# Side-chain preferences at a minibinder interface with UPF0102 protein O0V09_13075

A lone phenylalanine, set in a strand, marks the site examined on UPF0102 protein O0V09_13075 from Gammaproteobacteria. The site also took in helical surfaces where leucines and valines lay among basic residues. An 88-residue helical minibinder was varied against it in successive rounds, each starting from the best design so far, the incumbent.

Target sequence: MALQKVVNRLKRSYLARKSQYSGQQVEQLAAKYLTRQQLRVLEFNYRCRRGEIDLIMLEGETIVFVEVRYRRSSSHGTPLETVDFRKQQKLLTTAEHYLQQHFQNAPCRFDVISAQRAPASAELHFEWVKNAFSY

Starting binder sequence: SIEDIENLSDEQFQKVVEFLKRLMAHEGDFPEDFREIMNLYADMLREAEKISDSEEKKRRVVKILYDLLKLAGMSDEEIERFMKKLVQ

Co-folded model of the target and the binder:
Amino acid sequence: MALQKVVNRLKRSYLARKSQYSGQQVEQLAAKYLTRQQLRVLEFNYRCRRGEIDLIMLEGETIVFVEVRYRRSSSHGTPLETVDFRKQQKLLTTAEHYLQQHFQNAPCRFDVISAQRAPASAELHFEWVKNAFSY
Amino acid sequence: SIEDIENLSDEQFQKVVEFLKRLMAHEGDFPEDFREIMNLYADMLREAEKISDSEEKKRRVVKILYDLLKLAGMSDEEIERFMKKLVQ
Repeated sequence: MALQKVVNRLKRSYLARKSQYSGQQVEQLAAKYLTRQQLRVLEFNYRCRRGEIDLIMLEGETIVFVEVRYRRSSSHGTPLETVDFRKQQKLLTTAEHYLQQHFQNAPCRFDVISAQRAPASAELHFEWVKNAFSY
Repeated sequence: SIEDIENLSDEQFQKVVEFLKRLMAHEGDFPEDFREIMNLYADMLREAEKISDSEEKKRRVVKILYDLLKLAGMSDEEIERFMKKLVQ
């Protein structure tokens, strides 16, 4: 009963998908892309009072904090955008909270992945920048 | 509340795990590209089940269910009610 209700909602949500991707959908597709690059998904949308992280992945023993960017068709062709300094500080603070709360001594890094729709299709093109910023 | 969900007994937690496993086994009703997304969540559950710390394991598994219910279009209020009924 409850299971079938959730299944039906997922099917309906997927079938009602519009020509534009939602932020959640872009994050999922970015995660799929990164999984094909041998990373594994730990968590989506980690949130604490200090901020949020779009995607947390694992590469070997390394915790990879990923900022996901989506460029819609309205862009007037700018170079790949970097994460501004204030956003970087929020991400660093949130990542410290994640690591402290879970008592992991694993190495970590911060990546950026940008998604952009191809000019003539709904297909997403990804640009992945490893170690986009650090402490 | 979310906090109550994060403080699940082992029995209540097992109900969440069982629900997720059944949901993920329902692949026959999904289009192929959506099954690929569901496979990411199945992988996340497998990794979460390896966590030795009980509190962290419960947090991550509950988060997986929360994310899937959001994907299903449920509001935070709907999710809270759903989760409470699931673990009763």

All structures and effects on binding were computational judgments from a model of the interface, and none was measured.

## Round 1

Changing the binder from L to W at position 23, M to D at position 74 and F to W at position 82 was predicted to be damaging. Both tryptophans kept their predecessors' contacts on the target's first helix, with W23 adding V7, and D74 formed a salt bridge to target R9. Elsewhere, hydrogen bonds to target Q24 and N45 disappeared, so the larger rings may have shifted the fit. The starting design remained the incumbent.

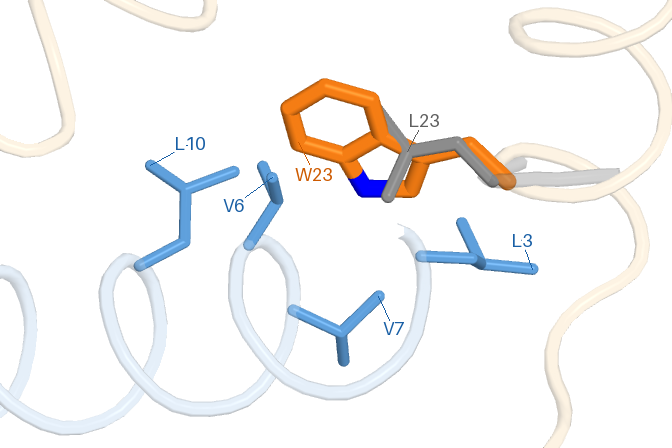
L to W at position 23 beside target L3, V6, V7 and L10, with the old side chain gray, the new one orange and target residues blue. Only one of the repeated predictions is pictured each time, with dashes for its possible hydrogen bonds; the discussion ignores those that don't recur across predictions.

## Round 2

Two changes in binder helix 3, F to L at position 34 and L to I at position 40, were expected to enhance affinity. L34 still lay against target L10 and Y14. I40 kept target A31 and K32 but exchanged T35 for V41 and F44, plausibly a better match for a branched hydrocarbon. Binder D33 also traded its hydrogen bond to target Y14 for a salt bridge to K32. Neither change was tested alone, and both were carried forward.

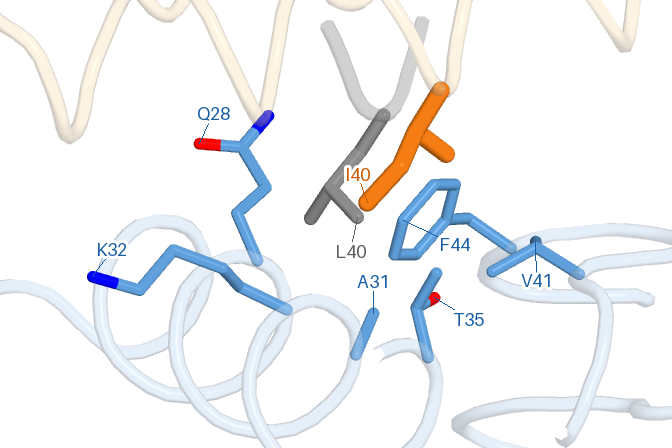
L to I at position 40, with target A31, K32, T35, V41 and F44.

## Round 3

A variant with E to H at position 47, E to Q at position 56 and A to H at position 72 greatly underperformed the incumbent in silico. H47 gave up a salt bridge to target R40 and touched L42 instead, while Q56 hydrogen-bonded to target H102. H72 reached target S13 but lost alanine's backbone hydrogen bond to R9. Crowding there, or the loss of charge pairing, may have outweighed the new bonds.

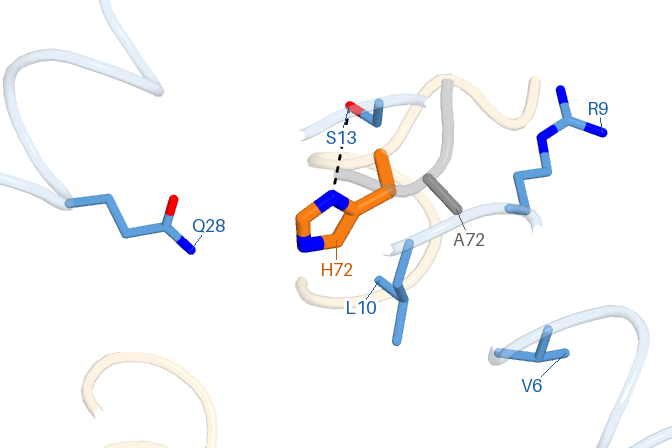
A to H at position 72, with target R9, L10 and S13.

## Round 4

Together, I to Q at position 37, K to V at position 63 and A to F at position 72 were predicted to be severely damaging. In the incumbent, I37 touched target Y14 and Q28, K63 hydrogen-bonded to the backbone of target F44, and A72 nestled against target R9 and L10. The variant could not be placed reliably, so its contacts were unknown, and a clash from the new ring remained conjecture.

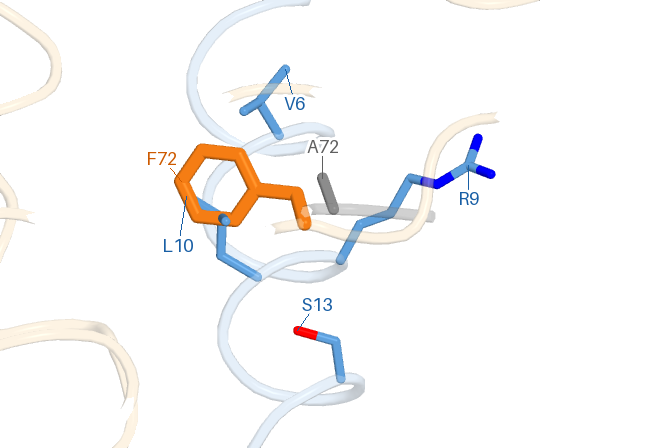
A to F at position 72, overlaid on the incumbent's pose near target V6, R9, L10 and S13.

## Round 5

R to F at position 22 and L to M at position 69 were expected to reduce affinity. Residue 22, in helix 2, still touched target L3, and residue 69, in helix 4, still touched target V6. The contacts did not explain the result.

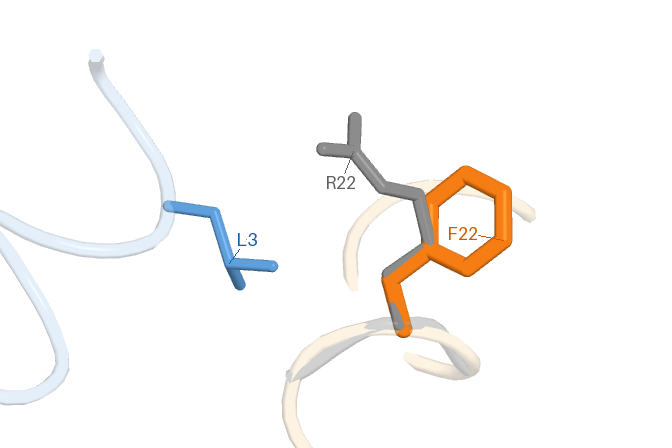
R to F at position 22, beside target L3.

## Round 6

The combination of I to T at position 37, E to S at position 56 and L to N at position 71 underperformed in silico. T37 exchanged packing against target Y14 and Q28 for a hydrogen bond to K32, and S56 left target H102. N71 kept a backbone hydrogen bond to target S13 but lost leucine's contacts with L10, Y14 and Q28. The polar replacements probably sacrificed too much hydrophobic packing.

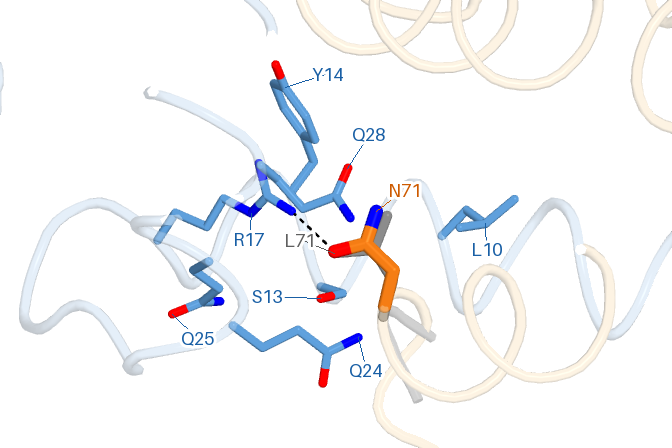
L to N at position 71, among target L10, S13, Y14 and Q28.

## Round 7

Introducing E to R at position 56, L to A at position 69 and K to R at position 70 was predicted to be damaging. R56 only grazed target Q101 and H102, A69 fell short of target V6, and R70 settled against target Q24. Although removing E56 ended a close approach of like charges with target E43, binder R59 lost its salt bridge to that residue. This loss or the missing V6 contact could account for the decline.

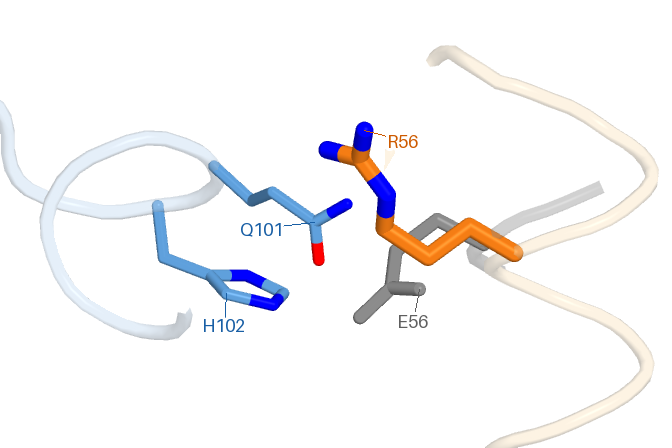
E to R at position 56, near target Q101 and H102.

## Round 8

With F to V at position 19, D to T at position 67 and A to E at position 72, the binder underperformed in silico. E72 formed a salt bridge to target R9 in place of a backbone hydrogen bond, and T67 exchanged a bond to target Q24 for contact with F44. Whereas F19 had covered target L3 and V6, valine merely brushed L3. The added charge pair apparently could not offset these losses.

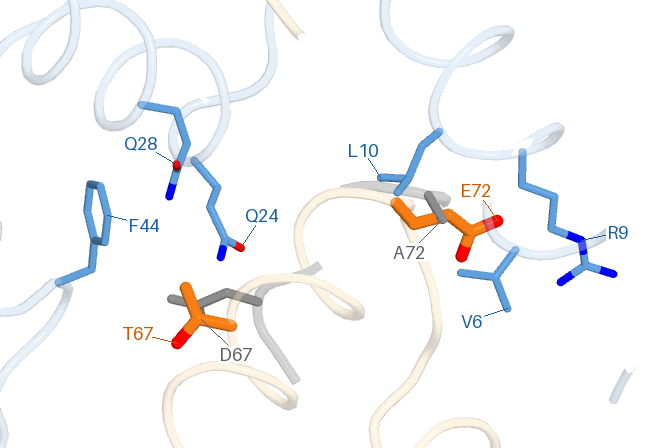
A to E at position 72 and D to T at position 67, with target R9, L10, Q24 and F44.

## Round 9

L to E at position 34 and E to K at position 56 were expected to reduce affinity sharply. E34 withdrew from target L10 and kept only marginal contact with Y14 and L15. K56 hydrogen-bonded to the backbone of target Q101, while binder R59 again lost target E43. Placing a carboxylate, which is costly to strip of water, at a hydrophobic patch was a likely cause, though not an isolated one.

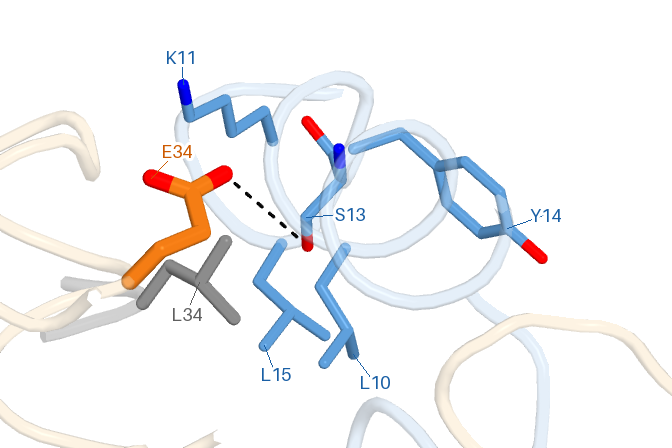
L to E at position 34, with target L10, Y14 and L15.

## Round 10

In helix 2, H to A at position 26 and D to E at position 29 were predicted to be tolerated, with no clear gain or loss. A26 largely released target V7. E29 took up that contact and hydrogen-bonded to target Q4, abandoning aspartate's salt bridge to K11. These exchanges may have balanced, and the incumbent was retained.

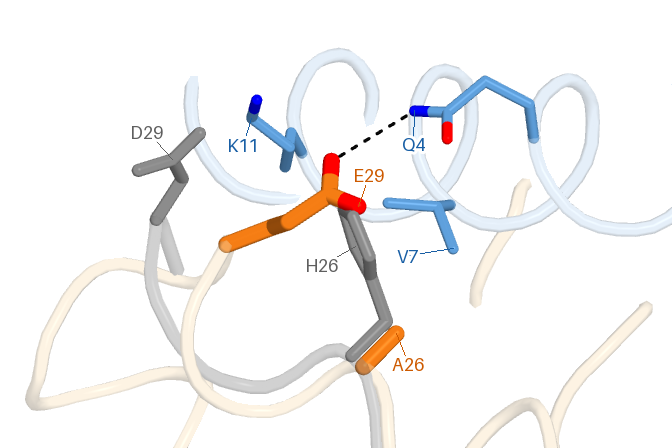
D to E at position 29 and H to A at position 26, with target Q4, V7 and K11.

## Round 11

A design carrying V to I at position 16, D to Q at position 29 and L to M at position 71 roughly matched the incumbent in silico. Residue 16 made no lasting target contact in either form. Q29 traded target K11 for Q4 and V7, and M71 kept target L10 and S13 while losing Y14 and Q28. Methionine seemed an adequate hydrophobic substitute, but the variant was not adopted.

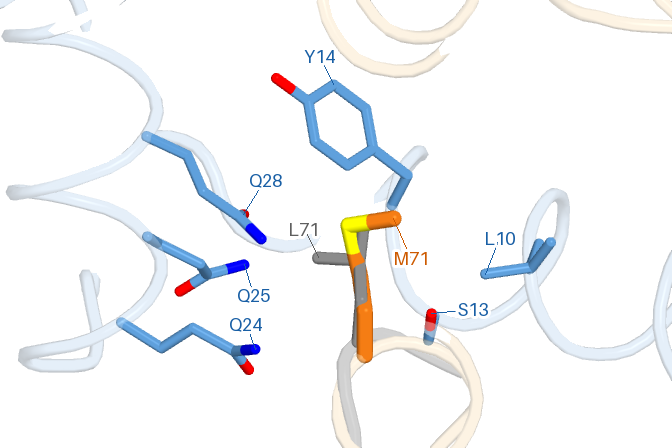
L to M at position 71, with target L10, S13, Y14 and Q28.

## Round 12

F to T at position 30, E to Q at position 56 and K to E at position 63 were predicted to be strongly damaging. The loop residue F30 had rested on target V7 and K11, whereas threonine scarcely reached K11. Q56 made no stable contact. E63 lost the hydrogen bond to the backbone of target F44 and brought negative charge near target E43, whose salt bridges to binder R59 and R60 vanished. Repulsion and lost packing probably both contributed.

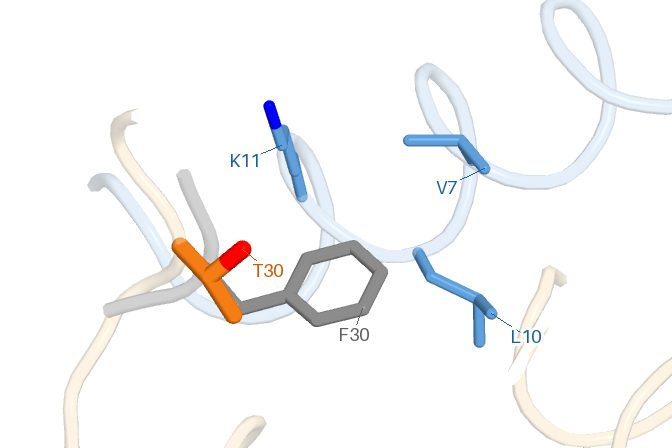
F to T at position 30, with target V7, L10 and K11.

## Round 13

Pairing F to M at position 19 with D to S at position 67 was expected to reduce affinity. M19 lost target V6 and only skimmed L3, and S67 lost the backbone hydrogen bond to target Q24. As in round 8, binder L23 also left target L10. An aromatic ring at position 19 may help seat helix 2, although position 67 changed in both rounds.

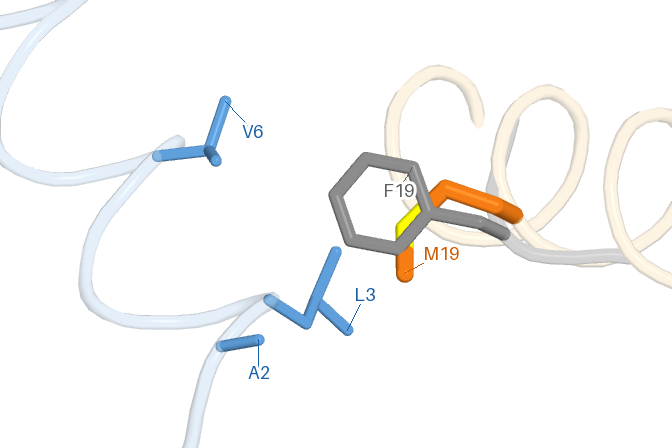
F to M at position 19, with target A2, L3 and V6.

## Round 14

The set of D to Q at position 29, E to Q at position 47 and L to M at position 71 was predicted to be advantageous. Q29 hydrogen-bonded to target Q4 instead of pairing with K11, and M71 retained target L10 and Q28 but not Y14 or S13. Q47 stayed against target R40 and hydrogen-bonded to the backbone of V41, while binder D43 took over the R40 salt bridge.

The changes at positions 29 and 71 had been neutral in round 11, which pointed to Q47, whose amide can donate a hydrogen bond as glutamate cannot. That comparison was imperfect because position 16 also differed. All three changes entered the incumbent.

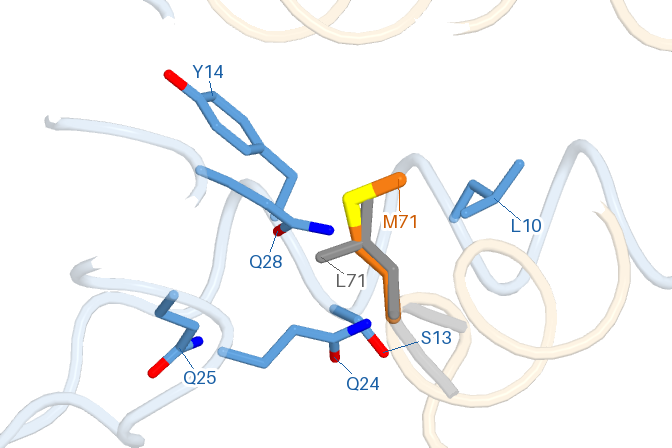
L to M at position 71, among target L10, S13, Y14, Q24, Q25 and Q28.

## Round 15

In helix 4, K to V at position 63 with K to L at position 70 underperformed the new incumbent in silico. L70 lay more closely against target Q24 than lysine had, but V63 lost the hydrogen bond to the backbone of target F44. Valine has neither lysine's reach nor its donor group, which plausibly explained the decline.

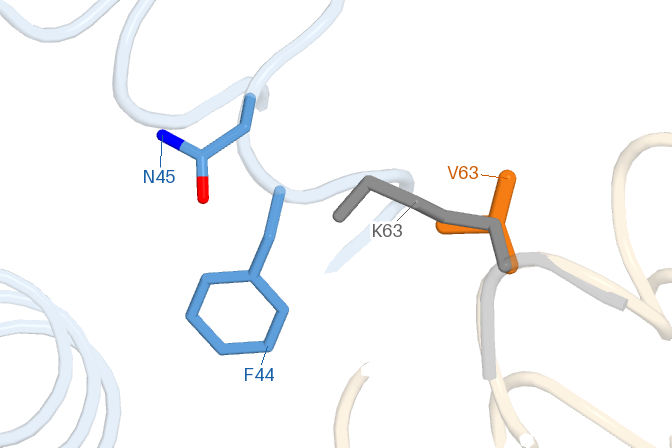
K to V at position 63, near target F44 and N45.

## Round 16

Y to T at position 41 and M to L at position 71 were expected to reduce affinity. Y41 had hydrogen-bonded to target Q28 and leaned on F44, and threonine did neither. Neighbouring I40 also lost target A31 and F44. Since L71 added target Y14, Q24 and Q25 to methionine's contacts and had served in earlier incumbents, removing the tyrosine was the likelier cause.

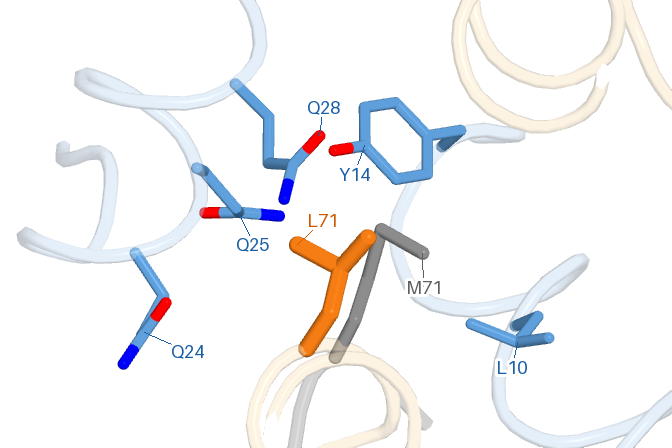
M to L at position 71, with target L10, Y14, Q24, Q25 and Q28.

## Round 17

The changes F to A at position 30 and R to A at position 60 were predicted to be damaging. A30 lost target V7 and most of its contact with K11. A60 gave up both a hydrogen bond to the backbone of target L42 and a salt bridge to E43, which binder R59 also released. Two separate patches lost contacts, and their contributions could not be distinguished.

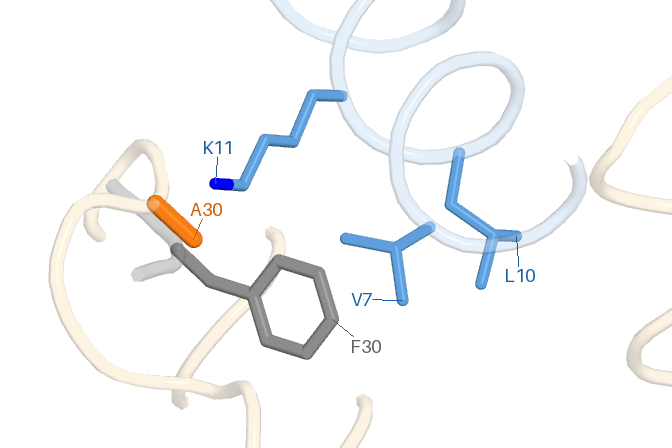
F to A at position 30, with target V7, L10 and K11.

## Round 18

Combining F to W at position 19, Q to Y at position 29 and I to F at position 40 gave a design that underperformed by a wide margin in silico. W19 kept target L3 and V6, F40 added target K32 and T35 to isoleucine's contacts, and Y29 lost the bond to target Q4. Binder L23 left target V6 and V7, and binder E36 lost its salt bridge to target R36, suggesting that the larger rings displaced their neighbours.

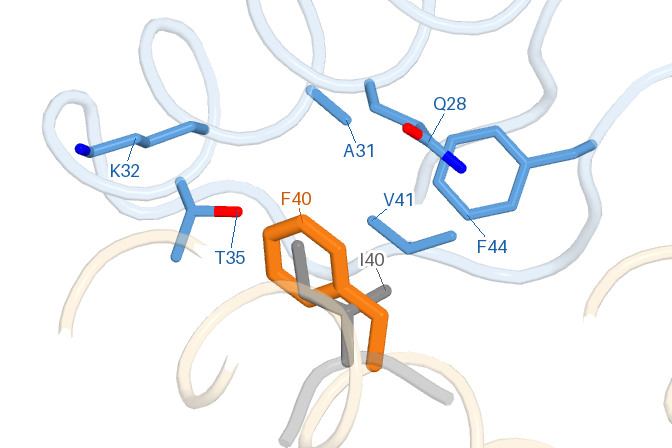
I to F at position 40, with target A31, K32, T35, V41 and F44.

## Round 19

Along helix 3, D to E at position 33, E to D at position 36 and Y to S at position 41 were expected to reduce affinity greatly. E33 lost the salt bridge to target K32 and most contact with Y14, although D36 paired with both target K32 and R36. S41 reached neither target Q28 nor F44. This echoed round 16, and the rearranged acids may have added to the penalty.

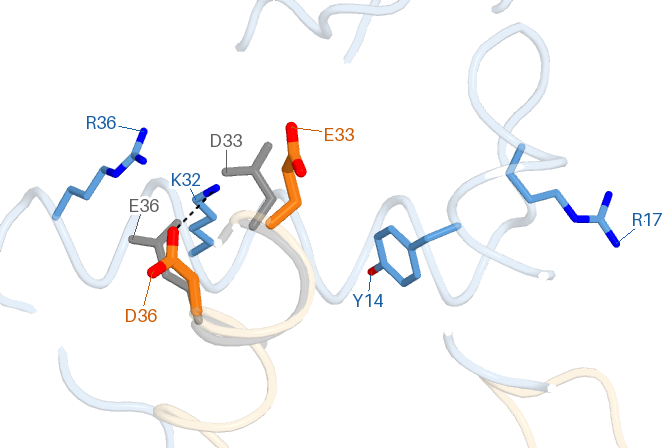
D to E at position 33 and E to D at position 36, with target Y14, R17, K32 and R36.

## The resulting design and the target's preferences

The best design overall came from round 14 and far outperformed the starting binder in silico. It carried L34 and I40 from round 2, together with Q29, Q47 and M71, and its interface was modelled with confidence.

Final binder sequence: SIEDIENLSDEQFQKVVEFLKRLMAHEGQFPEDLREIMNIYADMLRQAEKISDSEEKKRRVVKILYDLLKMAGMSDEEIERFMKKLVQ

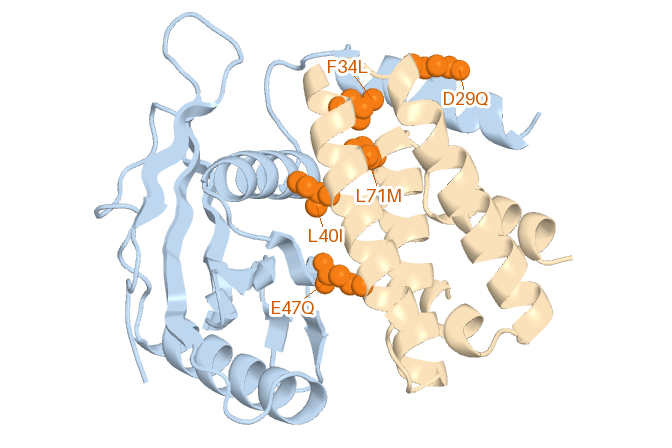
The final complex, with the target pale blue, the binder pale orange and side chains that differ from the start as orange spheres.

Because every round combined changes, preferences at single positions were inferences. Along the target's first helix, the predictions favored hydrophobic cover of L3, V6, V7, L10 and Y14. The binder supplied this with phenylalanine at positions 19 and 30, leucine at 23, 34 and 69, methionine or leucine at 71, and a small alanine at 72.

Around target F44, they favored a branched aliphatic residue at binder position 40 and a tyrosine at 41 that could also hydrogen-bond to target Q28. The backbone of the target's strand suited long hydrogen-bond donors, namely binder Q47, R60 and K63. Complementary charges completed the interface, with binder R59 and R60 facing target E43, and binder D33, E36 and D43 facing target K32, R36 and R40, respectively. Binder position 29 accepted aspartate, glutamate or glutamine.

The predictions disfavored designs that put short or polar residues in place of the large hydrophobic ones, added bulkier rings, enlarged A72 or made position 63 acidic. Every variant replacing binder E56 also fell behind, despite that residue's nearness to target E43, and each lost the salt bridge from binder R59. Overall, they favored closely fitted side chains that preserved their neighbours' contacts.